The target is a DUF1905 domain-containing protein from Nocardioides, and the binder is a nanobody of 119 residues. Residues are numbered sequentially along each chain as shown.

Target: MESAAAGGEPDGGGTWEFEAEPWPYETGSWVFVTLPEDVDEEVRLLSGPRRGFGSVRVEVSCGSSTWSTSVFPSADGFVLPLKAAVRRAELLEVGSPARFTLRLL
Starting nanobody: EVQLLESGGGLVQPGGSLRLSCAASGRTSGIYLMAWFRQAPGKERELVSEINILGVPNYADSVKGRFTISRDNSKNTLYLQMNSLKPEDTAVYYCNALSETDIRDVAYWGQGTLVTVSS

Every structure and every outcome described here was computed, not measured, and laboratory experiments might tell a different story.

The binding site on the target is mostly β-strand. Tyr25, Trp30, Phe32 and Phe72 give it an aromatic, greasy center. Around this lie the polar Ser68, Thr69 and Ser70, the basic Arg57 and Lys83, and a loop formed by Phe53, Gly54 and Ser55. In the starting nanobody, CDR2 covered much of the aromatic center: Ile53 touched Trp30, Phe32 and Phe72, while Leu54 lay against Tyr25, Phe32 and Val79. Asn52 hydrogen-bonded to the backbone of Pro73. Tyr32 of CDR1 contacted Ser70 and Phe72. Leu47, Glu50 and Asn58 met the target's Phe53. In CDR3, Asp105 formed a salt bridge with Arg57, Glu100 rested on Lys83, and the backbone of Thr101 hydrogen-bonded to Lys83. This nanobody was the first working design.

The first mutant carried p.Ile53Leu, in CDR2. Predicted binding was essentially unchanged, and the working design stayed as it was. Ile53 had packed against the target's Trp30, Phe32 and Phe72. Leu53 kept the first two, exchanged Phe72 for Tyr25, and gained a hydrogen bond from its own backbone to Tyr25. Leucine and isoleucine are similar in size and equally nonpolar, which probably explains why the aromatic surface accepted either.

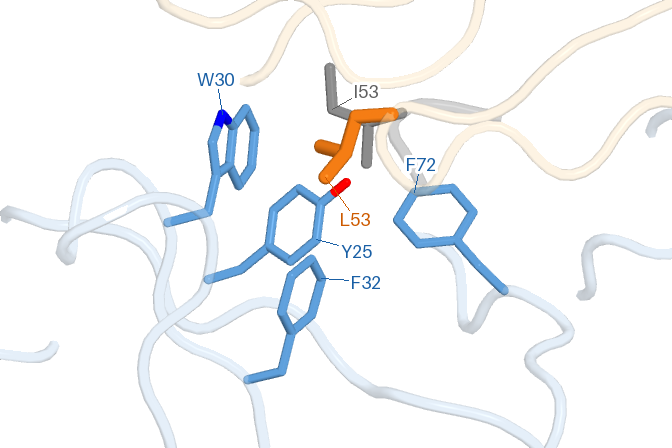
p.Ile53Leu, with the old side chain in gray, the new one in orange and the target's Tyr25, Trp30, Phe32 and Phe72 in blue. Only one of the repeated predictions is pictured each time, with dashes for its possible hydrogen bonds; only those that persist from model to model count as bonds in the text.

Next came p.Tyr32Met + p.Asp105Val, pairing a CDR1 substitution with one in CDR3. This mutant was much less likely to bind, by the model, and was not carried forward. Tyr32 had contacted the target's Ser70 and Phe72, and Asp105 had paired with Arg57. Neither replacement could be placed with confidence, so there were no new contacts to compare. Valine has no charge to offer Arg57, a likely part of the loss, but the two substitutions cannot be separated here.

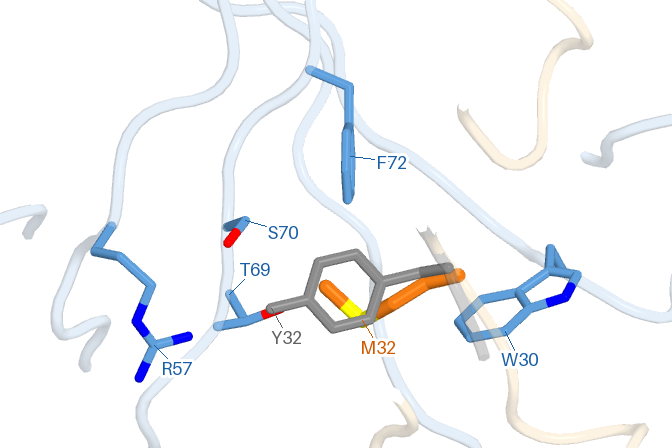
p.Tyr32Met, shown with the target's Trp30, Arg57, Thr69, Ser70 and Phe72.

In the following mutant, p.Asp105Glu changed the same CDR3 position on its own. Predicted binding was about the same, and Asp105 was retained. Aspartate had both packed against the target's Arg57 and formed a salt bridge with it; glutamate preserved the salt bridge. The shared negative charge is the probable reason that the longer side chain was tolerated in this setting.

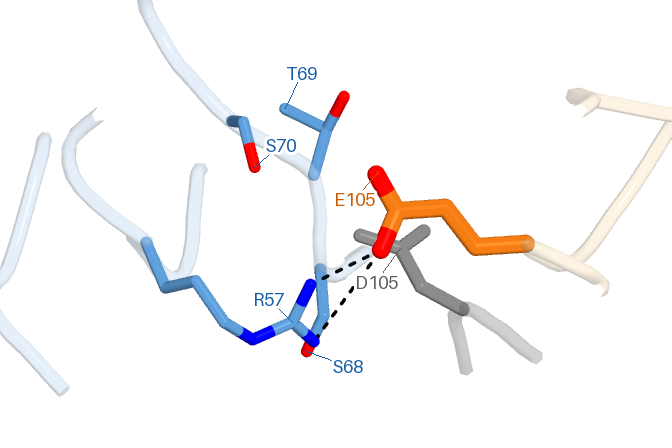
p.Asp105Glu, shown with the target's Arg57, Ser68, Thr69 and Ser70.

The mutant p.Leu33Lys + p.Glu50Tyr altered CDR1 and CDR2 together. It was expected to reduce affinity greatly, and the working design did not change. Leu33 had made only slight contact with the target's Ser55, whereas Glu50 had packed against Phe53. The model gave no reliable position for either new side chain. The contacts therefore do not show why the pair failed in the prediction, or which substitution was responsible.

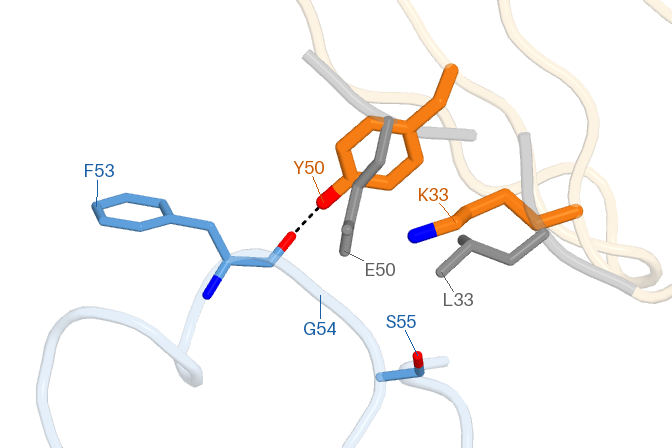
p.Leu33Lys and p.Glu50Tyr, shown with the target's Phe53, Gly54 and Ser55.

The mutant p.Asn58Ser + p.Arg104Glu joined a CDR2 substitution to one in CDR3. It was predicted to boost binding strongly, and both substitutions entered the working design. Ser58 still packed against the target's Phe53, as Asn58 had. Arg104 had made no steady contact, and Glu104 only brushed Ser68. Nearby, the binder's Tyr32 gained contact with Trp30 and a hydrogen bond to Arg57, while Glu50 moved from Phe53 to Gly54. Replacing a basic side chain with an acidic one may suit a site containing Arg57 and Lys83, but this mutant alone cannot divide the credit.

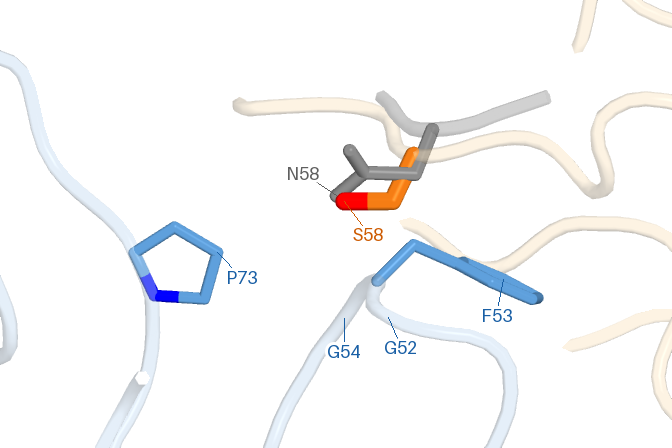
p.Asn58Ser, shown with the target's Gly52, Phe53, Gly54 and Pro73.

Another double mutant, p.Ile31Val + p.Ile103Phe, changed CDR1 and CDR3. Predicted binding was improved, and both substitutions were carried forward. Their direct contacts hardly altered: residue 31 still grazed the target's Trp30, and residue 103 still grazed Lys83. The visible gain was at the binder's Tyr32, which now hydrogen-bonded to both the side chain and the backbone of Ser70. How the two substitutions led to this is not evident from the contacts, nor is the share owed to each.

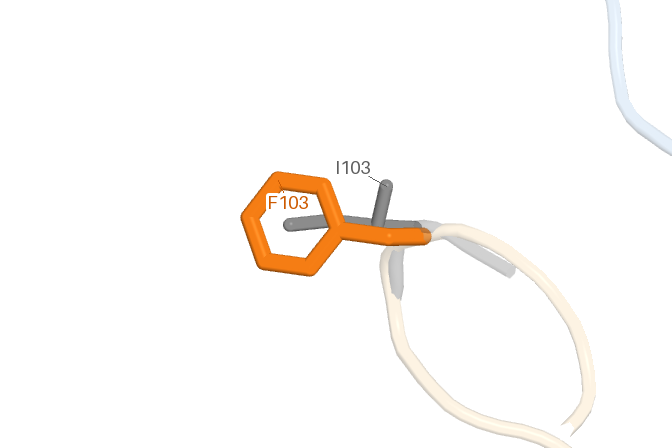
p.Ile103Phe, a position with no target residue close enough to be drawn.

The mutant p.Tyr59Phe + p.Asp105Glu brought glutamate back to position 105, now alongside a change in CDR2. By the model it was far less likely to bind, and neither substitution was kept. Position 59 touched the target's Phe53 only lightly before and after. Asp105 had formed salt bridges with Arg57 and Lys83; Glu105 held only the one to Arg57, while packing against Thr69 and hydrogen-bonding to Ser70. Tyr32 of the binder lost its hydrogen bonds to Arg57 and Ser70. The longer acid may have competed with Tyr32 for Ser70, though a contribution from Phe59 cannot be excluded.

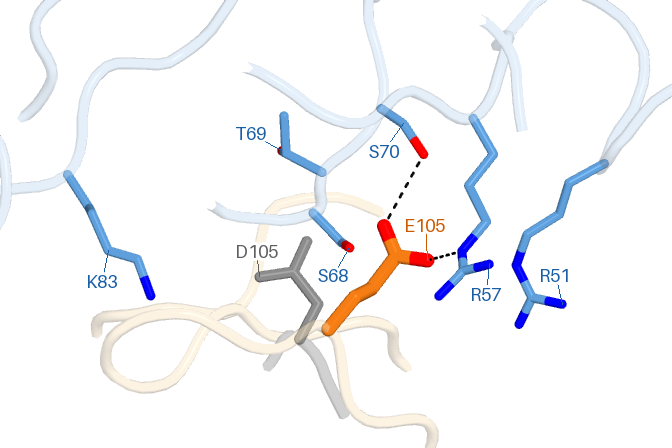
p.Asp105Glu, shown with the target's Arg51, Arg57, Ser68, Thr69, Ser70 and Lys83.

With p.Tyr32Pro, CDR1 was altered at a single position. Predicted binding was sharply reduced, and Tyr32 stayed. The tyrosine had packed against the target's Trp30, Ser70 and Phe72 and hydrogen-bonded to Arg57 and to Ser70, including its backbone. Pro32 kept only the packing on Trp30 and Phe72. Proline has neither an aromatic ring nor a hydroxyl group, so the loss of these polar contacts is a reasonable explanation. The binder's Glu50 also gave up its packing on Gly54 and Ser55.

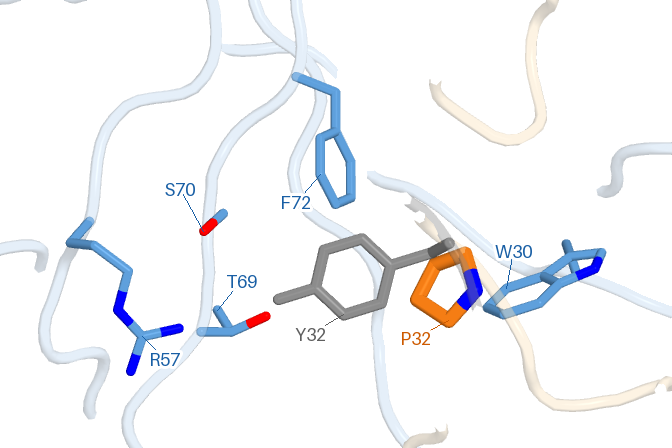
p.Tyr32Pro, shown with the target's Trp30, Arg57, Thr69, Ser70 and Phe72.

The neighboring CDR1 position changed in p.Leu33Phe. This mutant was expected to reduce affinity by a wide margin, and Leu33 remained in the working design. Leu33 had packed against the target's Ser55, but Phe33 made only light contact there. Beside it, the binder's Tyr32 lost its packing and both hydrogen bonds to Ser70. Phenylalanine is bulkier than leucine, and the extra size probably disturbed this part of the interface.

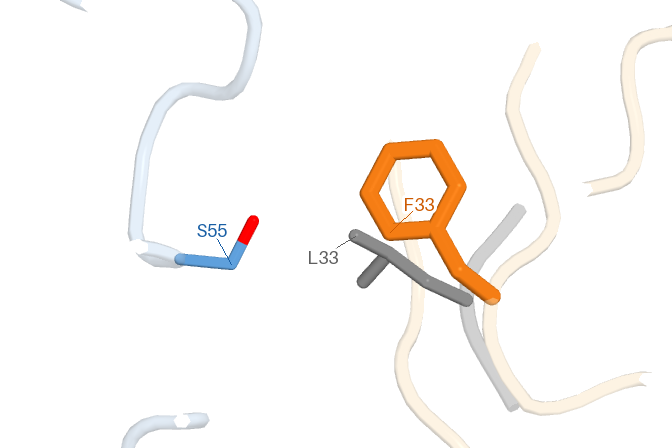
p.Leu33Phe, shown with the target's Ser55.

In CDR3, p.Glu100Leu replaced an acidic side chain with a nonpolar one. It was predicted to diminish binding severely, and the working design kept Glu100. The glutamate had packed against the target's Trp30. Leu100 left that residue for Pro81 and Lys83, and the binder's Tyr32 lost its hydrogen bond to Arg57. Asp105 picked up new contacts with Thr69, but these evidently did not compensate in the prediction. Loss of the Trp30 contact is the simplest inference.

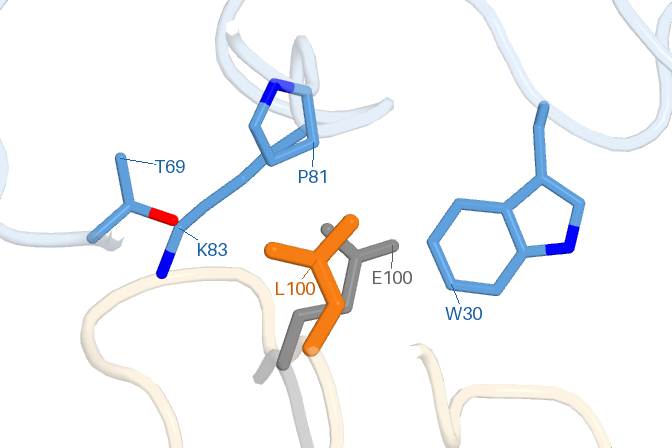
p.Glu100Leu, shown with the target's Trp30, Thr69, Pro81 and Lys83.

The mutant p.Val31Trp + p.Val56Ile enlarged one side chain in CDR1 and another in CDR2. Predicted binding was greatly reduced, so both valines stayed. Trp31 touched the target's Trp30 no more firmly than Val31 had, and Ile56 packed against Ser74 where Val56 had packed against Pro73. The binder's Tyr32 again lost its hydrogen bonds to Arg57 and Ser70. Added bulk may have shifted the surrounding contacts, but the mutant does not reveal which substitution did so.

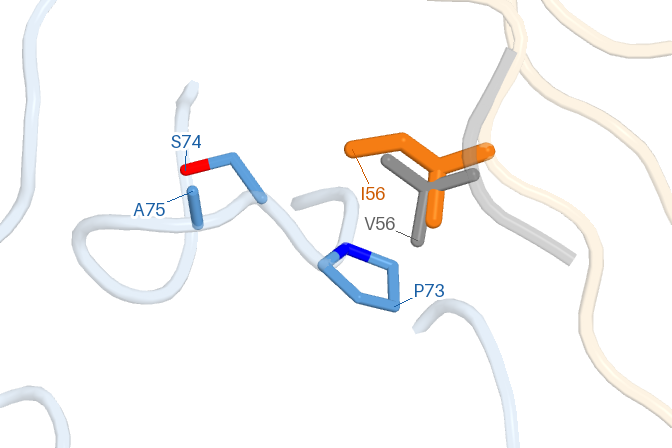
p.Val56Ile, shown with the target's Pro73, Ser74 and Ala75.

A further change at the center of CDR2 was p.Ile53Thr. By the model, this mutant was much less likely to bind, and isoleucine was retained. Ile53 had packed against the target's Trp30 and Phe72, with its backbone hydrogen-bonded to Tyr25. Thr53 packed against Tyr25, Trp30 and Phe32, but the backbone hydrogen bond was gone, as were the contacts of the binder's Tyr32 with Ser70. Threonine is smaller and more polar than isoleucine or leucine, and so probably a poorer match for an aromatic surface.

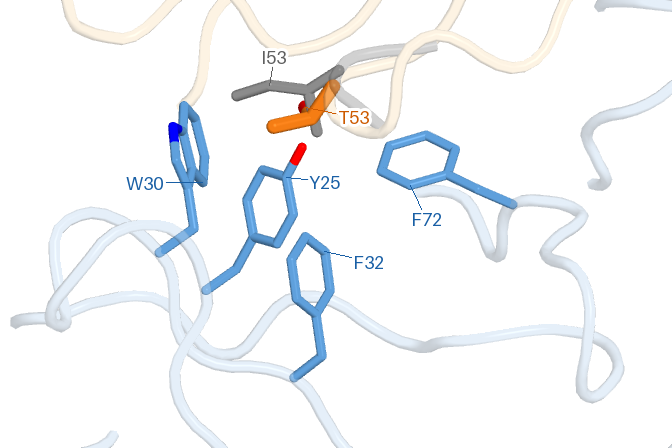
p.Ile53Thr, shown with the target's Tyr25, Trp30, Phe32 and Phe72.

The mutant p.Ser58Asn restored the original CDR2 residue while leaving Glu104 in place. It was expected to reduce affinity markedly, and Ser58 stayed. Because this was a single substitution, it shows that serine itself matters to the prediction in this context. Both residues packed against the target's Phe53, so the difference lay nearby: the binder's Glu50 lost its packing on Gly54 and Ser55 and moved toward Phe53, and Tyr32 lost its hydrogen bond to the backbone of Ser70. The larger asparagine may leave less room for the Glu50 arrangement.

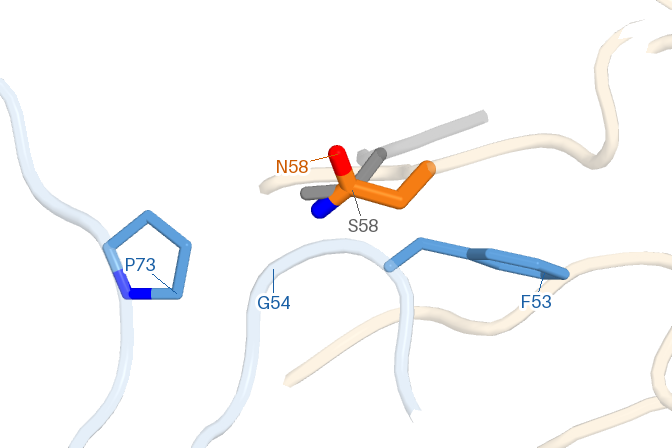
p.Ser58Asn, shown with the target's Phe53, Gly54 and Pro73.

With p.Leu54Gly, CDR2 lost a whole side chain. Predicted binding fell steeply, and Leu54 was retained. The leucine had packed against the target's Tyr25, Phe32 and Phe72, and the model could not position Gly54 reliably. Glycine has no side chain with which to cover those aromatic rings, which is a sufficient explanation on its own.

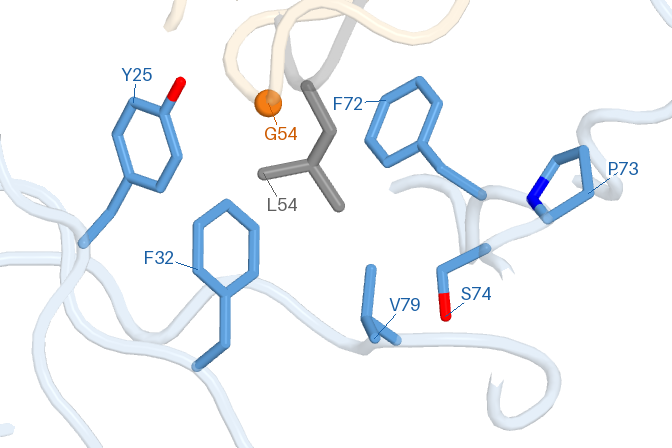
p.Leu54Gly, shown with the target's Tyr25, Phe32, Phe72, Pro73, Ser74 and Val79.

Position 100 of CDR3 changed again in p.Glu100Met. Predicted binding was improved, and Met100 joined the working design. Glu100 had packed against the target's Trp30 alone; Met100 kept that contact and added Pro81 and Lys83. Methionine is long and nonpolar, and probably gained by covering more of the surface without giving up Trp30, the contact that Leu100 had lost.

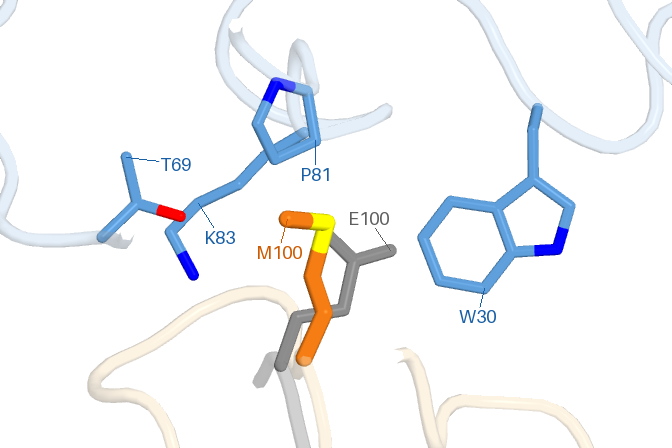
p.Glu100Met, shown with the target's Trp30, Thr69, Pro81 and Lys83.

The mutant p.Thr101Asp + p.Asp105Leu made two changes within CDR3. It was predicted to diminish binding drastically, and neither was carried forward. The backbone of Thr101 had hydrogen-bonded to the target's Lys83, but Asp101 only skimmed that residue. Asp105 had formed salt bridges with Arg57 and Lys83; Leu105 packed against Arg57 and Ser68 instead. An uncharged leucine cannot replace those salt bridges, a likely cause of the loss, although the part played by Asp101 remains unresolved.

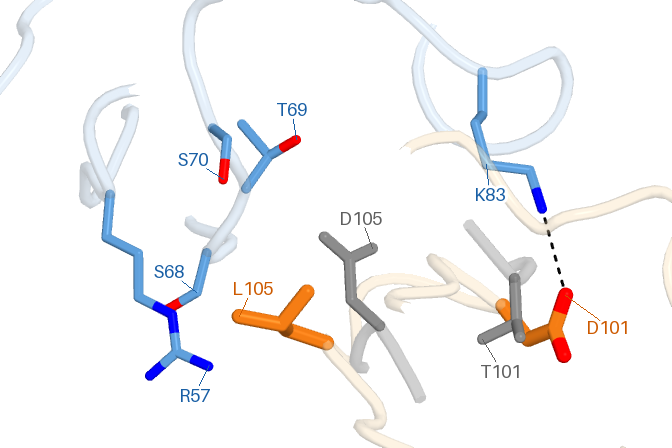
p.Thr101Asp and p.Asp105Leu, shown with the target's Arg57, Ser68, Thr69, Ser70 and Lys83.

Next was p.Tyr59Met + p.Met100Gln, in CDR2 and CDR3. Predicted binding was roughly unchanged, and the working design kept Tyr59 and Met100. Residue 59 still touched the target's Phe53 only slightly. Gln100 lost the contact with Pro81 but stayed packed against Trp30 and Lys83. Glutamine is also a long side chain, which may be why it preserved most of what methionine did.

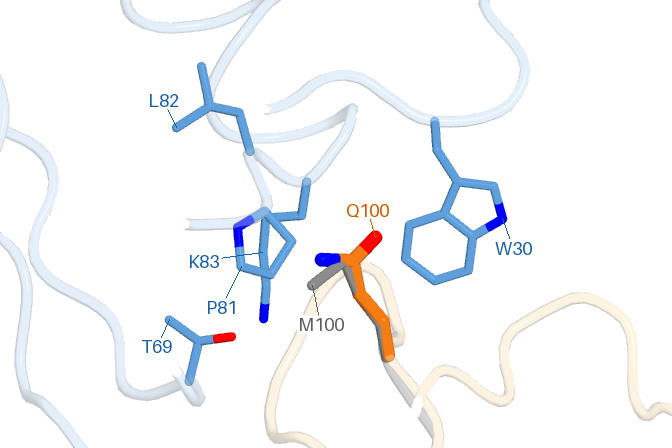
p.Met100Gln, shown with the target's Trp30, Thr69, Pro81, Leu82 and Lys83.

The mutant p.Phe103Asp put an acidic residue into CDR3 in place of an aromatic one. It was about as likely to bind as the working design, by the model, and Phe103 was retained. The hydrogen bond to the target's Lys83 came from the backbone of residue 103, so it could persist despite the new side chain. The binder's Asp105 did lose its salt bridge with Lys83, without a clear effect on the prediction.

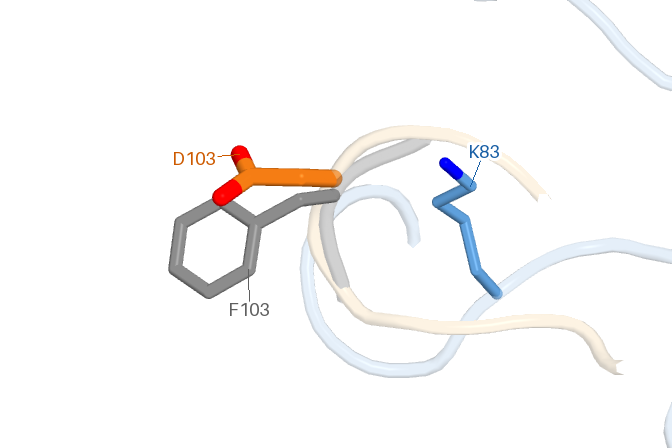
p.Phe103Asp, shown with the target's Lys83.

In p.Glu50Arg, a CDR2 side chain had its charge reversed. Predicted binding was heavily reduced, and Glu50 stayed. The glutamate had formed a salt bridge with the target's Arg51, packed against Gly54 and Ser55, and hydrogen-bonded to both the side chain and the backbone of Ser55. Arg50 instead packed against Phe53 and hydrogen-bonded to its backbone, while the binder's Tyr32 lost its hydrogen bond to Arg57. An arginine facing the target's Arg51 brings like charges together, so the reversal is a plausible cause.

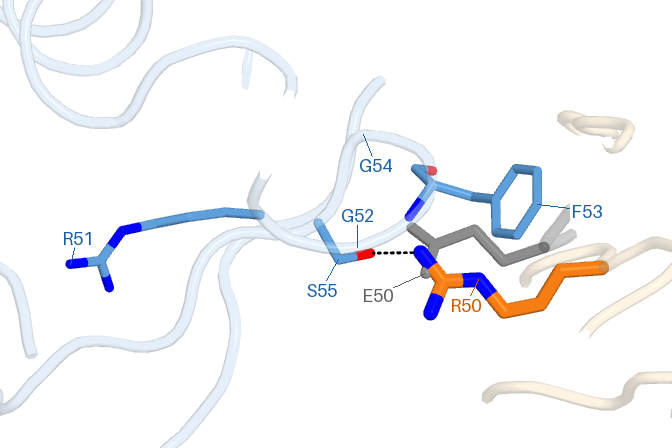
p.Glu50Arg, shown with the target's Arg51, Gly52, Phe53, Gly54 and Ser55.

The best design overall was therefore the working design that carried p.Ile31Val + p.Asn58Ser + p.Glu100Met + p.Ile103Phe + p.Arg104Glu. It was much more likely to bind than the starting nanobody, by the model, and its interface was predicted with confidence.

Final nanobody: EVQLLESGGGLVQPGGSLRLSCAASGRTSGVYLMAWFRQAPGKERELVSEINILGVPSYADSVKGRFTISRDNSKNTLYLQMNSLKPEDTAVYYCNALSMTDFEDVAYWGQGTLVTVSS

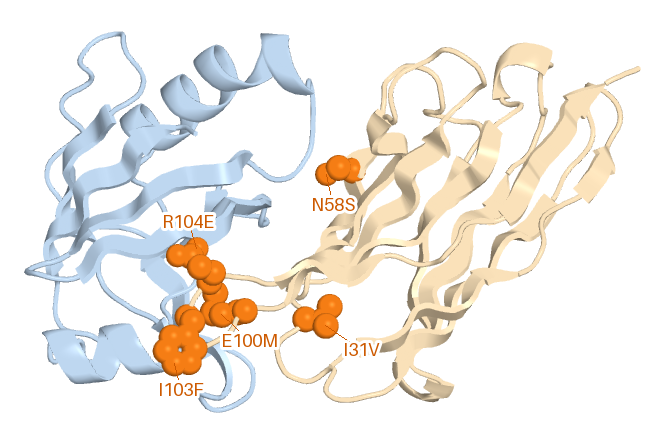
The whole final complex, with the target in pale blue, the binder in pale orange and the side chains that differ from the start as orange spheres.

Taken together, the predictions favor a binder that covers the target's aromatic center with nonpolar CDR2 side chains. Position 53 accepted isoleucine or leucine but not threonine, and position 54 needed more than glycine; leucine served well there. Beside them, Tyr32 combined contact with Trp30 and Phe72 with hydrogen bonds to Arg57 and Ser70. Proline was a poor substitute, and methionine failed only in company with another change.

Charge matters at the edges. An acid at position 105 suits the target's Arg57 and Lys83. Aspartate is the safer choice, since glutamate was neutral alone but fared badly alongside Phe59. The nonpolar replacements there also failed, though always in pairs. Glu50 suits Arg51 and Ser55, and arginine should be avoided at that position. Small Ser58 is favored over asparagine, and Leu33 over the bulkier phenylalanine.

At position 100, the predictions favor a long side chain that stays on Trp30. Methionine did this best, glutamine appeared comparable when paired with Met59, and leucine lost the contact. Position 103 is more permissive, since phenylalanine and aspartate ranked alike. The benefit of Glu104 was never isolated, nor was that of Val31, and the harm seen with Trp31 and Ile56 together cannot be assigned to either. These remain open questions, while the nonpolar core of CDR2, Tyr32 and the well-placed acids are the features to preserve first.